# Designing a minibinder for a starvation-inducible DNA-binding protein

The target, a starvation-inducible DNA-binding protein from Actinomycetes: MAQKSDSKTPKKSSAKKSASKSSGPITSPLGDADREITGEVLQDTLLDLIDLHLVAKQAHWNVVGRFFRDVHLQLDELVTAARGYADDVAERAVAIGVSPDGRAATVAKGSGLPEFPADWRTDKQVIEAIVDSLGEVITRLRKRIDETDKTDLVTQDLLIAISSDLEKSRWMWQAQLA

The starting binder, 78 residues long: SRRRREFIEGLMRLAEFASRKPRYRGKEGIRKFSQKIIRQARENGFEDLARELQRFYEENKNLSGDEFYRRLLELLSQ

Folding the sequences together gives this model.
């Protein structure tokens, strides 16, 4: 109840109990400014990760070439991993009181990944595109690790773990181009 | 007060963050950002700060994003 029940001489502490329109149904452990920063970081990360699994699945269906089976199967492993990371990121947003938006239109508008071309793709083209997409996600994640250093170390820890996994994955993909 | 200082430090982090994001740097971005921090100040009981931020926005809303955020951070650091 966001009432003006305090028409008296209350101290500054009573102002902290006034109704807040910025609060959703889940209370946040963070102050408003830090929740805004961390929430935006998590939202942008979510969109990149959803797009990553969409790119991987699109490539999975369209890859052709000498190394088809290896690349085809490896892409589904990436799909599984990216979906897991996306869920972790979305649920962290909810845990700090931020409503995540993973709708298709939002992903299309907000993802930072390079466009993955339609149509048939050779195994080499797929590997190159996946390395580029992983690189972009990783670069953006590393900036977000910095951006959360003063706002939420718990979120930072999650982003560090995802970054570590994706950097290993990028090496495993890039090695196929050697 | 300590609570007010911590709140302003949070706004400084938010302003620093926003200053690096294209969505907050144009005229509409500056307007939306200003509305956000004014609302946060009001909702947290800092009415005098909210009025100060409103005046700041009105006086500086036509500046470039670089200059707007530079001046905003100067204001908040006082």
């Amino acid at each position: 109840m966001a009432q003006k029940s305090d028409s008296k001489t209350p101290k500054k502490s009573s102002a902290k109990k006034s109704a807040s329109k910025s609060s959703g149904p889940i209370t946040s452990p963070l102050g408003d400014a830090d929740r805004e920063i961390t929430g935006e970081v998590l939202q942008d990360t979510l969109l990149d990760l959803i797009d990553l699994h969409l790119v991987a699945k699109q490539a999975h269906w369209n890859v052709v070439g000498r190394f088809f089976r290896d690349v085809h199967l490896q892409l589904d492993e990436l799909v599984t991993a990216a979906r897991g990371y996306a869920d972790d990121v979305a649920e962290r947003a909810v845990a700090i009181g931020v409503s995540p938006d993973g709708r298709a239109a939002t992903v299309a508008k907000g993802s930072g990944l390079p466009e993955f071309p339609a149509d048939w793709r050779t195994d080499k083209q797929v590997i190159e595109a996946i390395v580029d997409s992983l690189g972009e996600v990783i670069t953006r994640l590393r900036k977000r690790i910095d951006e959360t250093d003063k706002t939420d170390l718990v979120t930072q820890d999650l982003l560090i773990a995802i970054s570590s996994d994706l950097e290993k994955s990028r090496w495993m993909w890039q090695a196929q181009l050697a | 007060s300590r609570r007010r200082r911590e709140f302003i430090e949070g706004l400084m982090r938010l302003a620093e963050f926003a200053s690096r994001k294209p969505r907050y740097r144009g005229k509409e971005g500056i307007r939306k950002f200003s509305q956000k921090i004014i609302r946060q100040a009001r909702e947290n009981g800092f009415e005098d700060l909210a009025r100060e931020l409103q005046r700041f926005y009105e006086e500086n809303k036509n500046l470039s994003g670089d200059e707007f955020y530079r001046r905003l951070l100067e204001l908040l650091s006082q």

The site is a helical, largely acidic stretch of the target from D32 to V41, together with E147 and K150. The binder meets it with its first two helices and the loop between them.

All structures and outcomes here come from computation, not measurement. Each design is compared with the best so far, called the reference.

## The two helices and their loop

Do L11->I and F17->Y improve binding? In the binder's first helix, L11 grazes target A33, while F17 rests against I37, E40, V41 and E147.

No, predicted binding is worse. I11 still grazes A33, and Y17 gains a hydrogen bond to E40 but leaves V41. Binder R13 also loses touch with target K150. Neither replacement can be blamed alone.

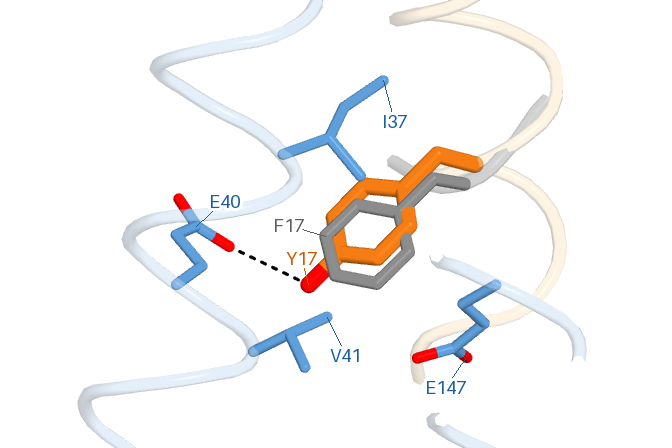
F17->Y beside target I37, E40, V41 and E147, with the old side chain gray, the new one orange and the target blue. Each close-up shows one of several predicted models, with close polar atoms joined by dashes; some don't hold up in repeat predictions, and the text doesn't count them.

Is E43->L bad news? In the binder's second helix, E43 hydrogen-bonds to target S22 and lies near the like charge of D32.

Yes, the prediction is far worse, and no reliable pose emerges. Leucine removes the repulsion but cannot hydrogen-bond through its side chain, so a polar group may matter here.

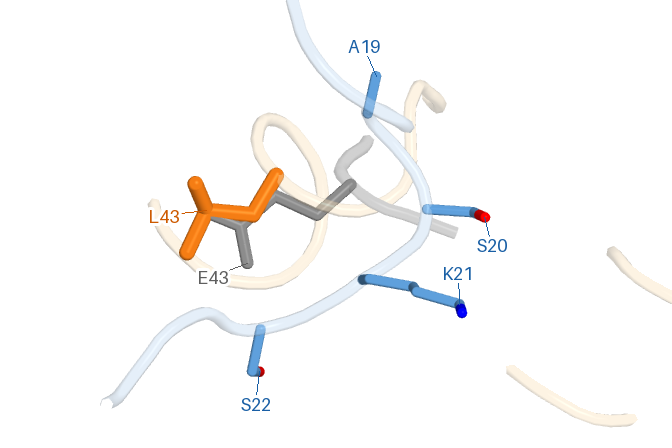
E43->L with target A19, S20, K21 and S22.

How do R23->T and Y24->K compare with the reference? Both loop residues lie against target E40. R23 forms salt bridges with E40 and D44, and Y24 hydrogen-bonds to E40.

They probably underperform it. K24 forms a salt bridge with E40, but T23 makes no lasting contact and the binder shifts. The new charge pair apparently cannot replace what both old side chains supplied.

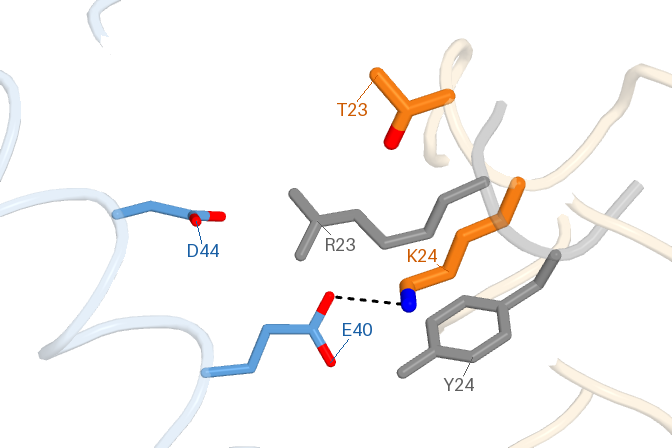
R23->T and Y24->K with target E40 and D44.

What do R3->Q and L14->A do to affinity? In the first helix, binder R3 touches target K16, and L14 covers A33 and I37.

They lower predicted affinity. Q3 has no stable contact, A14 keeps only I37, and the pose moves. Lost hydrophobic cover is a plausible cause, though Q3 may contribute.

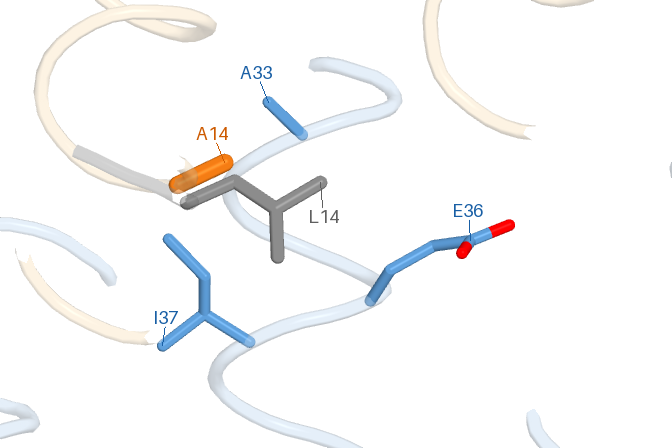
L14->A with target A33, E36 and I37.

If we make G10->K and K21->N, do we lose affinity? Binder G10, in the first helix, skims target A33, and loop residue K21 forms a salt bridge with E147.

Yes, predicted affinity falls. K10 pairs with D32 and E36, and N21 hydrogen-bonds to D44. However, the binder moves, separating its R13 from K150, L14 from A33 and Q40 from D32. The new charge pairs may come at the expense of fit.

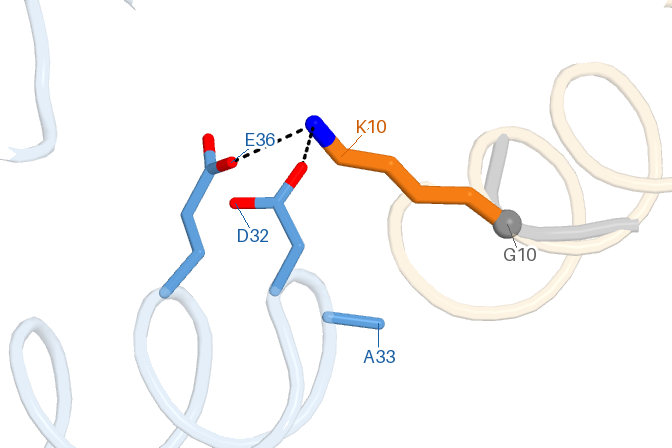
G10->K with target D32, A33 and E36, the old binder laid onto the new pose.

## Around target D32 to E40

Do F17->Y and Q40->W improve binding? Binder F17 lies against target I37, E40, V41 and E147, while Q40, in the second helix, rests on D32.

Yes, predicted binding goes up, and this design becomes the reference. Y17 again trades V41 for a hydrogen bond to E40. W40 spreads across D32, A33 and E36, binder L14 reaches E36, and binder E43 is no longer close to D32. Since Y17 also appeared in a losing design, tryptophan's broad ring is the likelier source of the gain, though it is never tested alone.

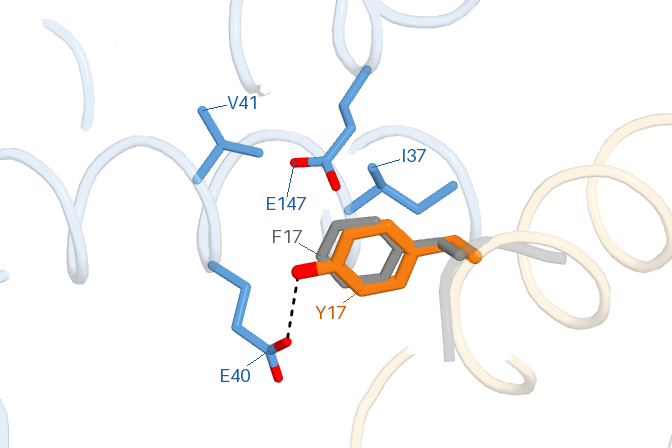
F17->Y with target I37, E40, V41 and E147.

Are Y24->F and W40->R bad news? Binder Y24 now hydrogen-bonds to target E36 and E40, and W40 covers D32, A33 and E36.

Yes, the prediction is far worse, with no dependable pose. Phenylalanine lacks tyrosine's hydroxyl, and arginine, although suited to acidic neighbors, lacks tryptophan's broad ring. Either loss could be responsible.

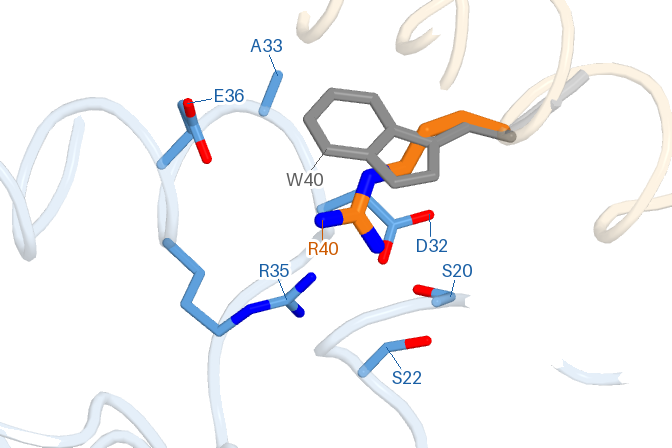
W40->R with target S20, S22, D32, A33, R35 and E36, the variant laid onto the earlier design's pose.

How do F7->M and R13->E compare with the reference? In the first helix, binder F7 brushes target D32, while R13 forms a salt bridge with D34 and leans on K150.

They probably underperform it by a wide margin, and the pose is uncertain. A glutamate facing D34 would turn attraction into repulsion, a likely cause, although M7 cannot be cleared.

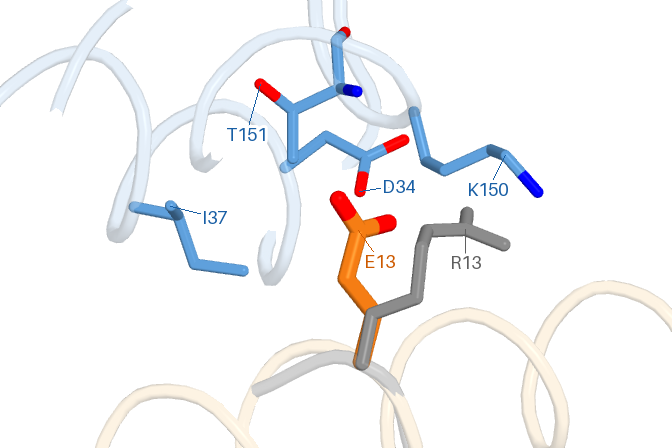
R13->E with target D34, I37, K150 and T151, the variant laid onto the earlier design's pose.

What do Y24->N and E43->T do to affinity? Binder Y24 rests on target E40 and hydrogen-bonds to it and E36. E43 now only skims S20 and S22.

They lower predicted affinity sharply. Neither new residue holds a contact, the pose shifts, and binder R23 no longer lies against E40. Both replacements are polar but shorter, suggesting that reach matters as well as polarity.

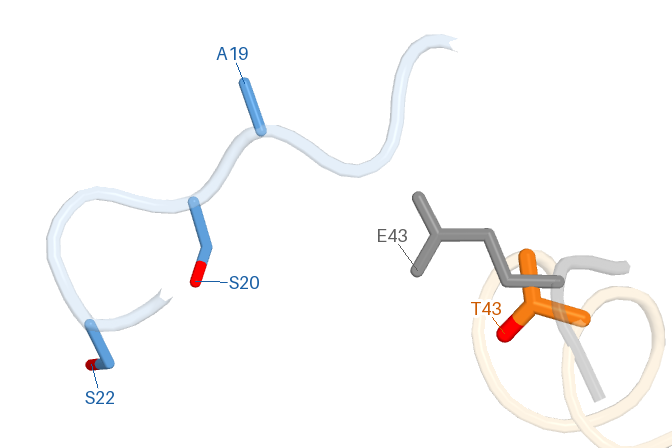
E43->T with target A19, S20 and S22.

If we make L14->S, do we lose affinity? Binder L14 sits against target A33, E36 and I37.

Yes, predicted affinity falls steeply. S14 hardly reaches A33 and I37, and the binder shifts, bringing its E43 back near D32. This lone replacement suggests that a small polar side chain cannot fill the hydrophobic patch.

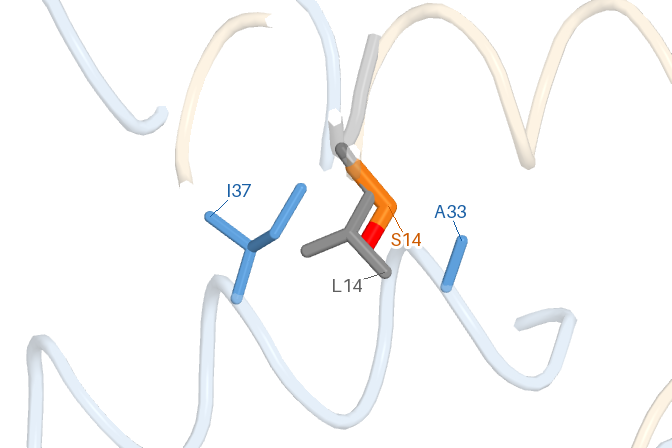
L14->S with target A33 and I37, the old binder laid onto the new pose.

## The loop and the first helix

Does R23->K improve binding? In the reference, this binder loop arginine lies against target E40 and forms a salt bridge with it.

Yes, predicted binding goes up, making this the reference. K23 keeps the salt bridge without the packing. No contact is added, so the contacts do not explain the gain.

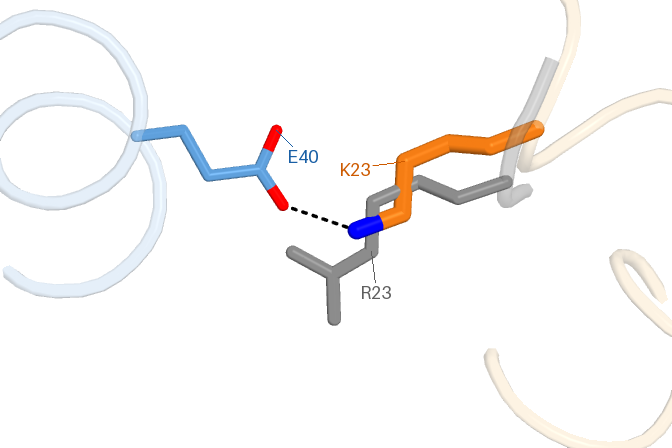
R23->K with target E40.

Are L14->F and R51->E bad news? Binder L14 touches target A33, E36 and I37, while R51, in the third helix, has no regular target contact.

No, the prediction is good news, and both pass into the reference. F14 rests on E36 and I37, E51 stays clear of the target, and binder Y24 loses its hydrogen bond to E36. The ring may fit the patch better, but an indirect effect of E51 remains possible.

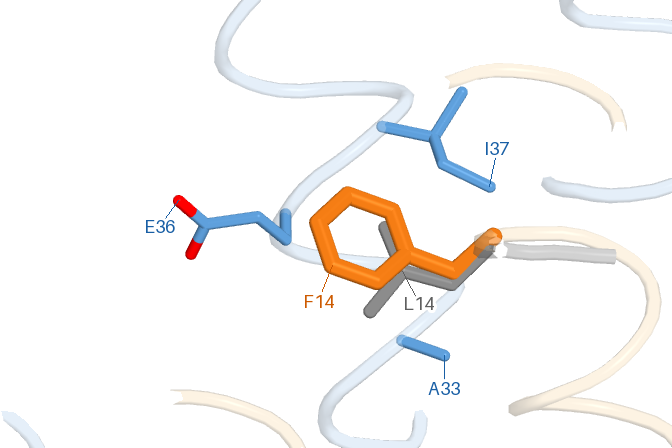
L14->F with target A33, E36 and I37.

How do F14->W and K23->R compare with the reference? Binder F14 lies against target E36 and I37, and K23 pairs with E40.

They probably underperform it badly. W14 touches the same residues, and R23 bridges to both E40 and D44, so the contacts do not account for the drop. Tryptophan may be too bulky here, but restoring arginine also undoes an earlier gain.

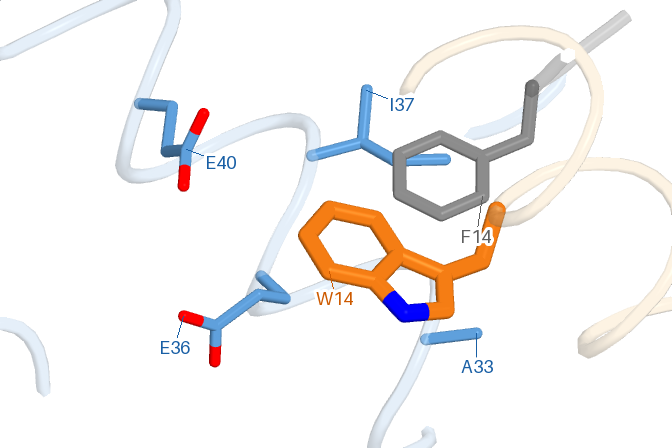
F14->W with target A33, E36, I37 and E40.

What does F7->Y do to affinity? Binder F7 makes only glancing contact with target D32.

It lowers predicted affinity. Y7 touches D32 just as lightly, so its hydroxyl gains no evident target partner, and the cause is unclear.

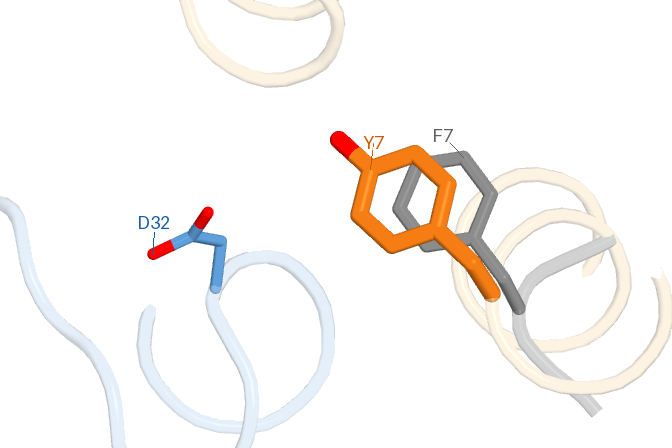
F7->Y with target D32.

If we make R13->K, do we lose affinity? Binder R13 pairs with target D34 and leans on K150.

Yes, predicted affinity falls, although K13 keeps the salt bridge, touches I37 and hydrogen-bonds to the backbone of K150. Arginine's longer, flat-ended side chain may sit better between D34 and K150.

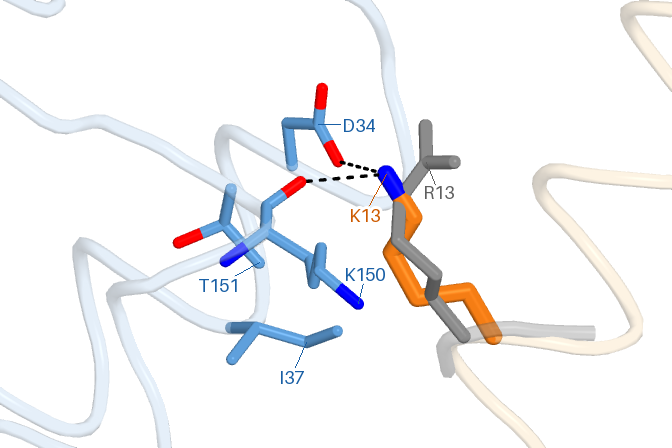
R13->K with target D34, I37, K150 and T151.

## What this target wants from a binder

The best design carries L14->F, F17->Y, R23->K, Q40->W and R51->E. It is predicted to be far better than the start, with a confidently modelled interface.

Its sequence: SRRRREFIEGLMRFAEYASRKPKYRGKEGIRKFSQKIIRWARENGFEDLAEELQRFYEENKNLSGDEFYRRLLELLSQ

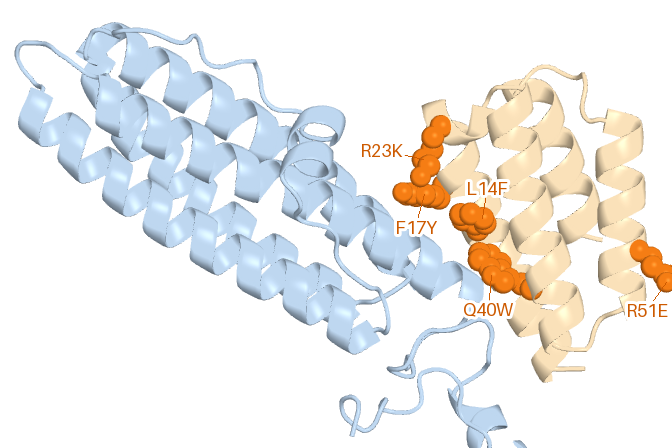
The final complex, with the target pale blue, the binder pale orange and side chains that differ from the start as orange spheres.

The predictions favor aromatic cover along the target helix. Binder F14 lies on E36 and I37, Y17 on I37, E40 and E147, and W40 on D32, A33 and E36. Position 14 appears to need a substantial hydrophobic side chain, with leucine or phenylalanine serving well.

Around these, the predictions favor positive and hydrogen-bonding partners for the target's acids: binder R13 for D34, K23 and Y24 for E40, and the retained K21 for E147, K36 for E36 and E40, and N44 for D32. Equal charges are not interchangeable, as arginine is preferred at 13 and lysine at 23.

The predictions argue against serine at binder position 14, tyrosine at 7 and leucine at 43, even though E43 sits near target D32 in the final model. Paired replacements also warn, less firmly, against an acid at 13, alanine or tryptophan at 14, and giving up Y24 or W40. Extra salt bridges alone are no assurance of a better prediction.